Student: The target is phosphoheptose isomerase from a Flavobacteriaceae bacterium.

Target sequence: MGKNFLSIRNEIESFGYQIISEDFNRPWGGFLVIDENQSRKFSNQFFDGLKIESLQITERLSPKVLIINPNSKLSWQYHLRRAEIWSIYKGPVGIIRSKNDSQNNMEIIDSGNQIKIKQGERHRIIGLKTPAIIAEIWQHTDSKNPSDENDIIRLEDDFGR

Starting binder: SSFDFLASLTDEQLEQYYALGAKAFDEFMAEFKKQNPDVSSEAEAYSNPEFAYQYLLFMEELEADFRKYLEEQQ

Predicted starting complex, target first:
């Protein structure tokens, strides 16, 4: 996956996006942070032209591209100051969601499908056989204290057996 | 934790892990189809209710096997 990070980064840039920061040192893969001023372009391309006004809970949206290594898992987690919407740009990818701390069965979602993650909803992404790419928009829920990378509650890293 | 283990790998070791994972996945998929004869394609496997559970078990085994391989290299 590390070898392909630059290739994916170049592809995203070729669409005309400004990448304002990136992190590819995560064990599960990495992410690209897209300029928030390009949220309308991002939604048009990855979310079937959804109007950003319909996505805004507060006024702020933060677009990102997630790169998921094969056979990997993100933490079982939730966020207190944002909701999220995901479009699977290149799948398939595994997703586990729950209203509580117990993990439900994994859903396998293929390219072109969208997933909504509510504020406080527990979720985990699971890399399958091939690399996956997810277009993500953070929907900030607290205008006075917007979400950030530290807005994460990580639960124990197990599969709920 | 699984997160800490994968984060500790060198780029070379992580590439080995992915290569072994791809090969092991082919074997896992072949066995899954054998045990679930109504599944004739990868797409049908992904739709099978048992697949998600079995895949998570496969991931745990893959990681455990790779940990053992690395310990034996020391």
């Amino acid at each position: 996956m590390g070898k392909n990070f630059l290739s994916i980064r170049n592809e995203i840039e070729s669409f005309g996006y400004q990448i304002i920061s990136e992190d590819f040192n995560r064990p599960w893969g990495g992410f690209l942070v897209i300029d928030e001023n390009q949220s309308r372009k991002f939604s048009n391309q990855f979310f079937d032209g959804l109007k950003i006004e319909s996505l805004q809970i507060t006024e702020r949206l933060s677009p990102k591209v997630l790169i998921i290594n094969p056979n990997s898992k993100l933490s079982w987690q939730y966020h207190l100051r944002r909701a999220e919407i995901w479009s699977i740009y290149k799948g398939p990818v595994g997703i586990i969601r729950s209203k509580n701390d117990s993990q439900n069965n994994m859903e396998i979602i293929d390219s072109g499908n969208q997933i909504k993650i509510k504020q406080g909803e527990r979720h985990r992404i699971i890399g399958l056989k091939t690399p996956a790419i997810i277009a993500e928009i953070w929907q900030h829920t607290d205008s006075k204290n917007p979400s950030d990378e530290n807005d994460i509650i990580r639960l124990e890293d197990d599969f709920g057996r | 934790s699984s997160f800490d283990f994968l984060a500790s790998l060198t780029d070379e070791q992580l590439e080995q892990y992915y290569a072994l994972g791809a090969k092991a996945f082919d074997e896992f998929m072949a066995e899954f189809k054998k045990q679930n004869p109504d599944v004739s394609s990868e797409a049908e496997a992904y739709s099978n209710p048992e697949f998600a559970y079995q895949y998570l078990l496969f991931m745990e085994e893959l990681e455990a096997d790779f940990r053992k391989y690395l310990e034996e290299q020391q």

Tutor: Every structure here, and every gain, loss or tie in binding, is computed rather than measured.

Student: The first candidate carries F51L and L62V. In the binder's fourth helix, F51 rests against target I108 and L62 against target N71. Does binding get better or worse?

Tutor: Much worse, the prediction says, and the binder has no reliable placement. Both side chains shrink, so one or both may no longer reach the target.

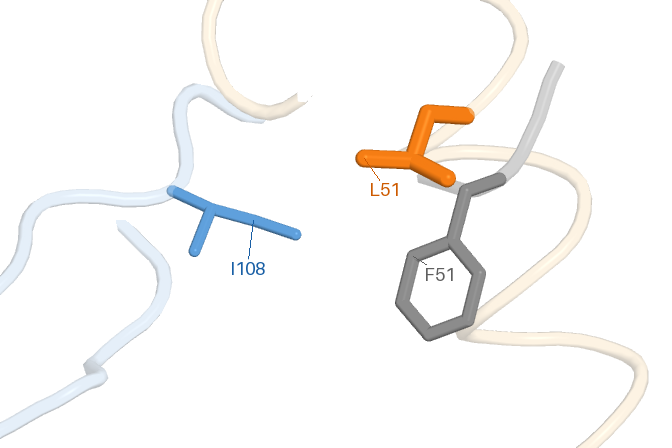
F51L beside target I108, with the old side chain gray, the new one orange and target residues blue. Here and below, any dashes link polar atoms that lie close in one sampled model; the text follows the consensus of the predictions, so the two can differ.

Student: What is the expected outcome of F25E with L62N? F25, in helix 2, lies along target K129, and L62 meets target N71.

Tutor: Probably diminished binding, with an uncertain pose. Glutamate could in principle pair with the lysine, but both mutations give up nonpolar surface, which may matter more.

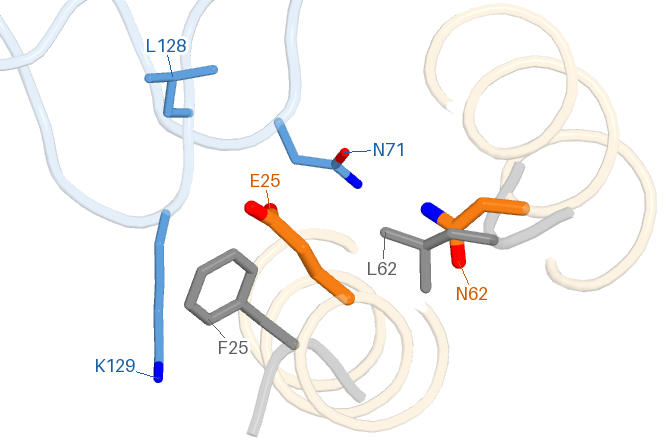
F25E and L62N with target N71, L128 and K129.

Student: Is E15L with G21R a stronger or weaker binder than the working design? Both are in helix 2, where E15 has no lasting target contact and G21 grazes target N71.

Tutor: A far weaker one, as modelled. No dependable pose emerges, but arginine may be too bulky for the space a glycine leaves.

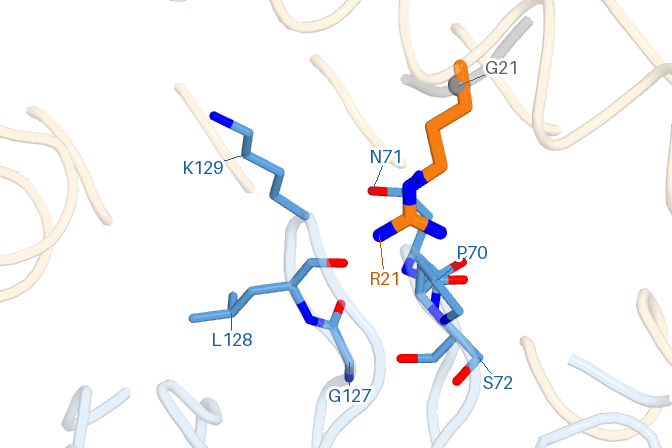
G21R laid onto the earlier pose, near target P70, N71 and S72.

Student: Are A52L and M59E worth making? In helix 4, A52 touches target M106, and M59 sits against target N71, S72 and I126.

Tutor: Probably not; binding is predicted to fall sharply. The placement is unresolved. Leucine might crowd M106, or glutamate might pay for burying a charge beside I126.

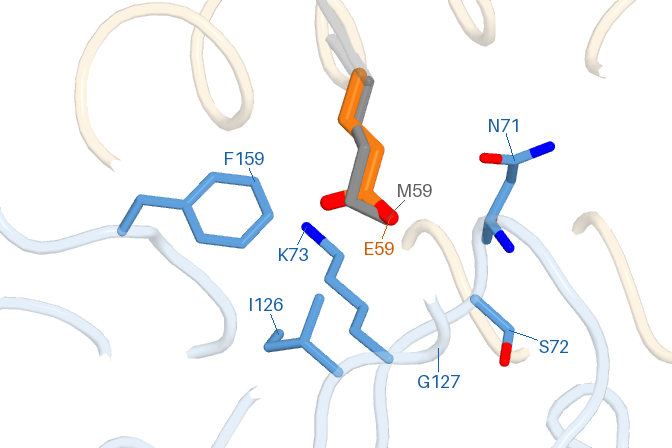
M59E laid onto the earlier pose, near target N71, S72 and I126.

Student: What do S2N and A52V do to affinity? S2, in helix 1, brushes target K73, and A52 faces target M106.

Tutor: They lower predicted affinity and leave the pose in doubt. Both larger residues at 52 accompany losses, suggesting a tight space, though neither comes alone. Valine also suits a helix less well than alanine.

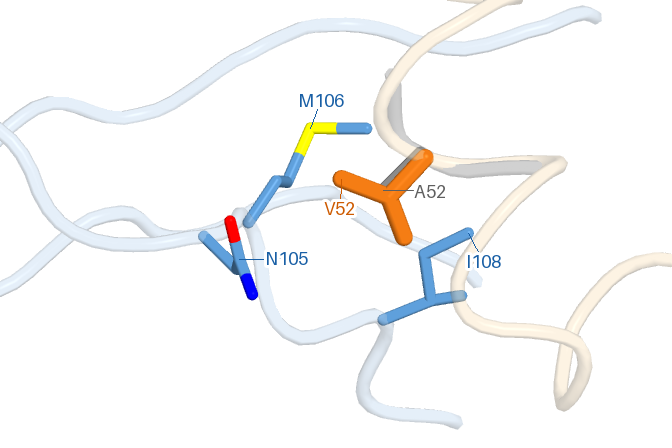
A52V laid onto the earlier pose, near target N105, M106 and I108.

Student: Assume F51E and Y55L are introduced. F51 covers target I108. Y55, also in helix 4, touches target M106 and L128 and hydrogen-bonds to N71 and the G127 backbone. Is binding predicted to drop?

Tutor: Yes, it is predicted to drop, with no trustworthy pose. Removing two rings and adding a charge probably suits this greasy patch poorly.

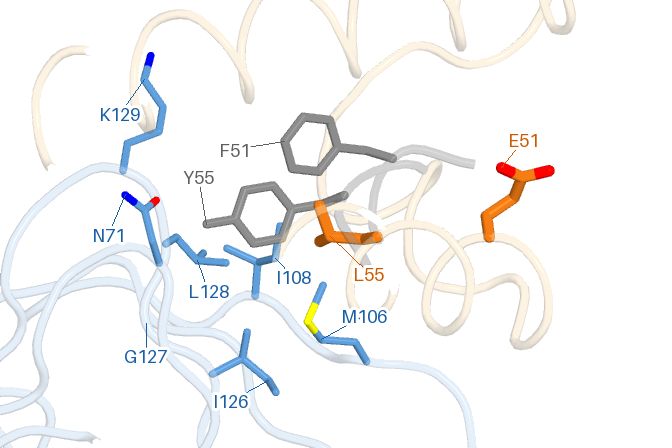
Y55L and F51E with target N71, M106, I108, G127 and L128.

Student: Is binding better or worse with Y46W and L57F? Y46, in helix 3, leans on target P92 and I108, while L57, in helix 4, has no steady target partner.

Tutor: Most likely worse. Tryptophan may be too large for the tyrosine's place, but without a settled pose, contacts cannot explain the loss.

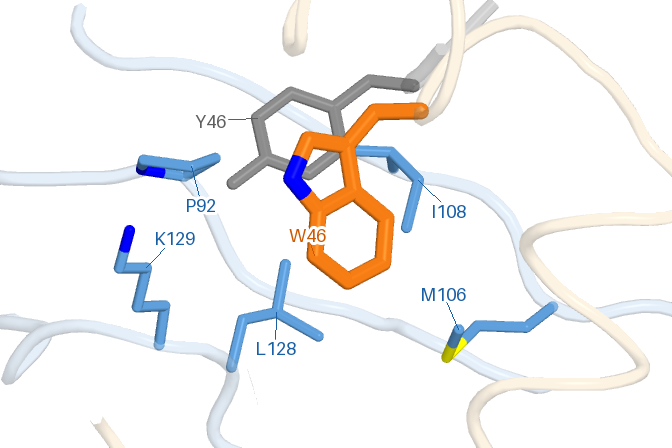
Y46W near target P92, I108 and L128.

Student: What should I expect from G21Q with Y55L? G21 skims target N71, and Y55 supplies its ring contacts and hydrogen bonds around target N71 and L128.

Tutor: Probably much diminished binding, and the model cannot place the binder firmly. Both candidates containing Y55L lose ground, which suggests leucine cannot replace the ring. Glutamine may add crowding at 21.

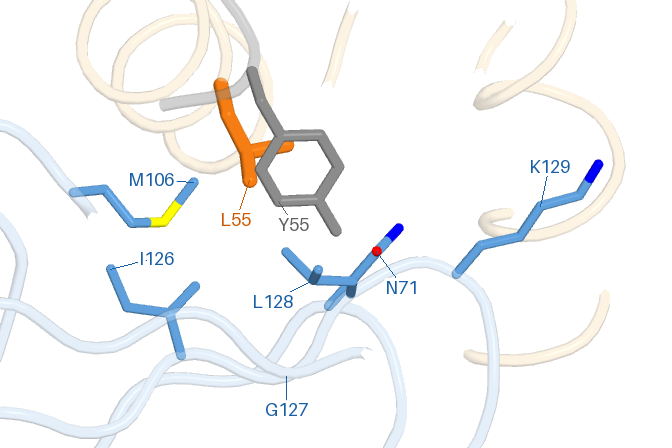
Y55L with target N71, M106, G127 and L128.

Student: Do Y55F and E60D make a stronger or weaker binder? Y55 hydrogen-bonds to target N71 and G127, and E60, further along helix 4, lies against target F159.

Tutor: Neither; predicted binding is about equal, so the working design stays. F55 loses the hydrogen bonds but nestles against target M106, I126 and L128. D60 forms a salt bridge with target K73, and binder D26 gains one with target K129. The ring may matter more than its hydroxyl, although the new bridges could mask a cost.

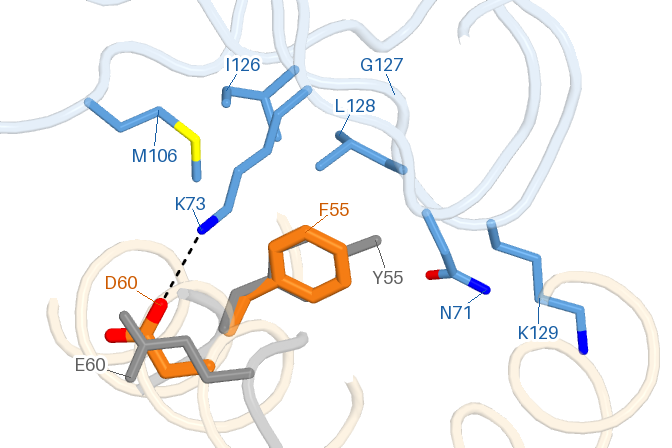
Y55F and E60D with target K73, M106, I126 and L128.

Student: Are L6Y and E15P worthwhile? L6, in helix 1, only just reaches target P27, and E15 holds no steady contact.

Tutor: Not for binding; no real change is expected, and neither is kept. Y6 spreads over target P27, S72 and K73, while P15 stays out of contact. Added contact need not bring a gain, though proline might offset one by straining its helix.

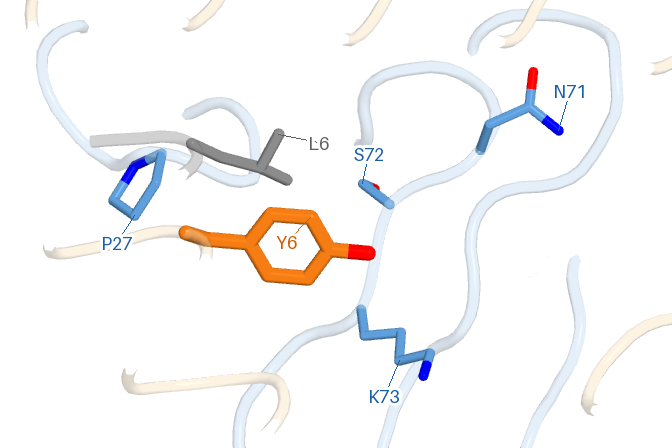
L6Y with target P27, S72 and K73.

Student: How do G21S and Y55E affect affinity? G21 is at the edge of target N71, and Y55 lies against target M106 and L128.

Tutor: They lower it greatly in the prediction, leaving no convincing pose. Glutamate probably fares badly among those nonpolar neighbors. Every replacement of G21 so far also accompanies a large loss, but always with another mutation.

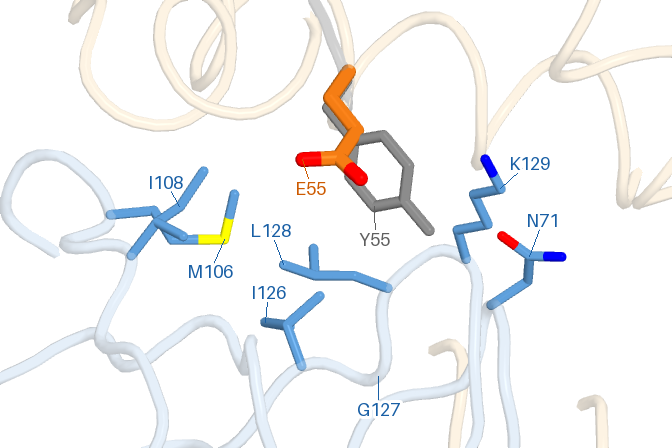
Y55E laid onto the earlier pose, near target M106, I126 and L128.

Student: Suppose we make L57Y and M59A. L57 has no regular partner, while M59 contacts target N71, S72 and I126. Does predicted binding drop?

Tutor: Yes, it drops. The pose shifts, and neither new residue holds a target contact. Alanine is probably too short to fill the methionine's space.

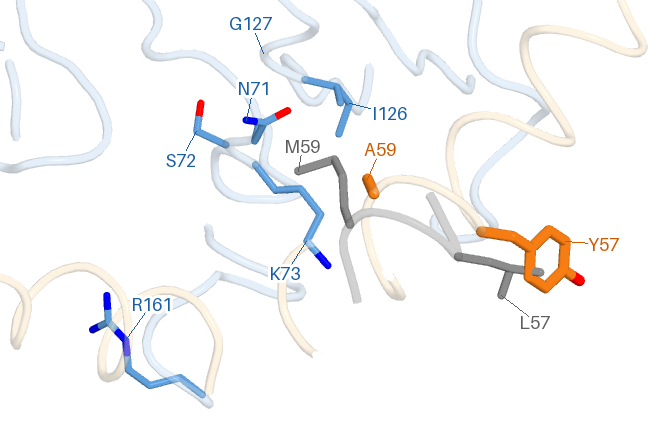
M59A and L57Y with target N71, S72 and I126.

Student: Does binding get better or worse with F3Y and M59Q? F3, in helix 1, lightly touches target W28, R154 and D157, and M59 occupies the spot by target N71, S72 and I126.

Tutor: Much better, most likely, and this becomes the working design. Y3 settles against target P27, S75 and R154, and both it and binder S2 make backbone hydrogen bonds to target D157. Q59 hydrogen-bonds to the side chain and backbone of target N71, while binder L62 loses contact there. Glutamine keeps methionine's reach, unlike alanine, and can donate hydrogen bonds, unlike glutamate. That may explain its fit, but either mutation could be driving the gain.

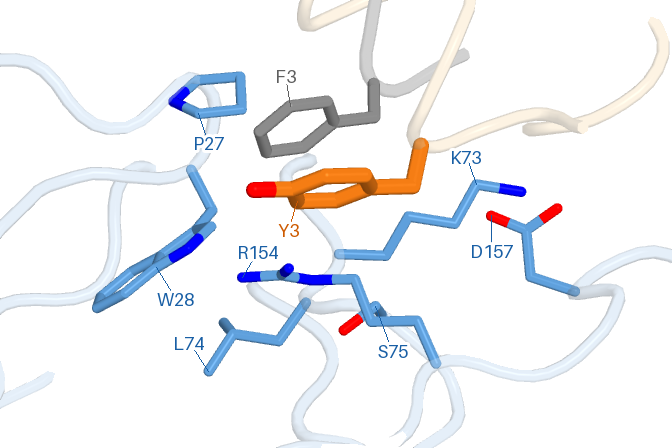
F3Y with target P27, W28, S75, R154 and D157.

Student: What is the expected outcome of adding L14F and E60K? L14, in helix 2, rests on target P27, and E60 now only grazes target F159.

Tutor: Probably a large loss of binding. F14 meets target M1 and N69 instead, and K60 has no steady contact. Binder Y18, D26 and Q59 gain contacts, but S2 loses its hydrogen bonds to target K73 and D157, and Y3 leaves target S75. The bulkier ring may dislodge helix 1, and lysine may be unwelcome near K73.

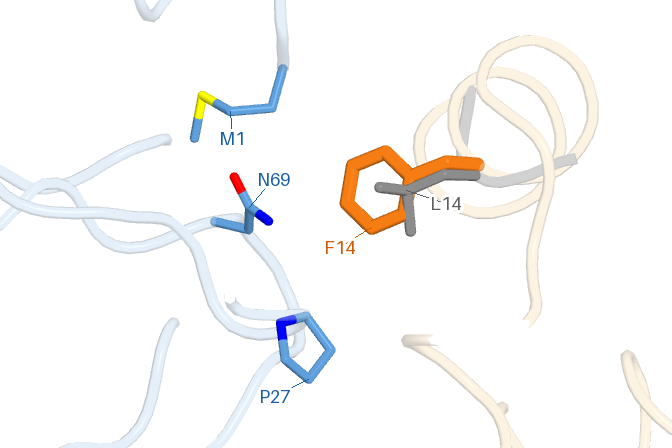
L14F near target M1, P27 and N69, with the old binder laid onto the new pose.

Student: Would D4M with F25Y be stronger or weaker than the working design? D4, in helix 1, has no stable target contact, and F25 flanks target K129.

Tutor: Stronger, by prediction, so both are carried forward. M4 makes no steady contact either, and Y25 still lies along K129. Binder E60 gains contact with target F159, while binder E42 loses its contact with K129. These small changes do not clearly explain the gain.

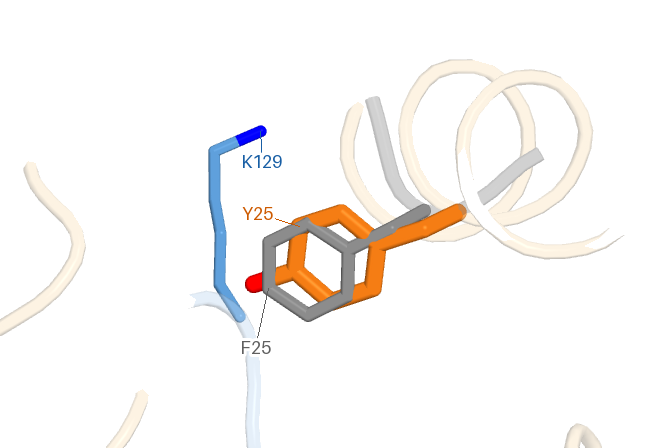
F25Y beside target K129.

Student: Are Y3E and E63Q worth adding? Y3 contacts target P27, S75, R154 and D157, and E63, in helix 4, forms a salt bridge with target K73.

Tutor: Probably not; a steep fall in binding is predicted, with no secure pose. Losing the ring, bringing a negative charge near D157 and removing the salt bridge could each contribute.

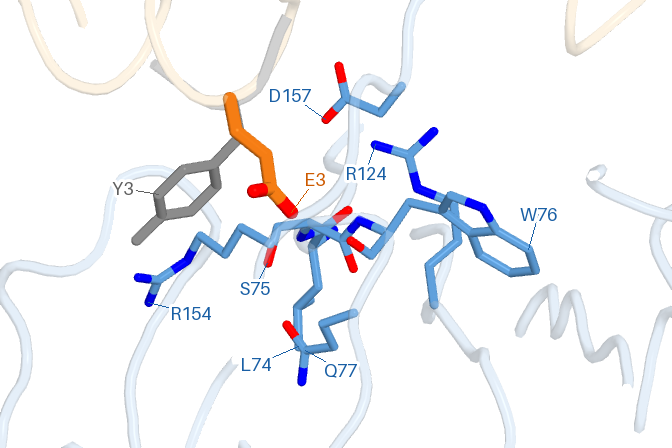
Y3E laid onto the earlier pose, near target S75, R154 and D157.

Student: Which design is best overall?

Tutor: The one carrying F3Y, D4M, F25Y and M59Q. It has a confidently modelled interface and is predicted to bind far better than the start.

Final binder: SSYMFLASLTDEQLEQYYALGAKAYDEFMAEFKKQNPDVSSEAEAYSNPEFAYQYLLFQEELEADFRKYLEEQQ

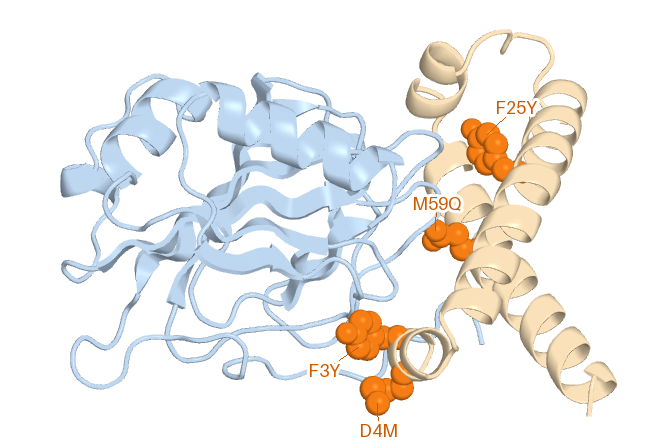
The final complex, with the target pale blue, the binder pale orange and side chains that differ from the start as orange spheres.

Student: So what does this target want from a binder?

Tutor: The predictions favor nonpolar cover for the target's P92, M106, I108, I126 and L128, supplied by binder Y46, F51, a small A52, an aromatic ring at 55, and L56. Binder Y53, L56, L57 and E60 surround target F159.

Around that patch, they favor a neutral hydrogen-bonding Q59 at target N71, Y3 between target P27 and R154, and L14 and Y18 at P27. The target's lysines have acidic partners, binder E63 for K73 and D26 for K129, with the Y25 ring alongside the latter.

They argue against glutamate at binder positions 3, 25, 51, 55 and 59, lysine at 60, shrinking 51 or 59, removing the ring at 55, and enlarging 14, 21, 46 or 52. Since the mutations all come in pairs, each preference remains an inference.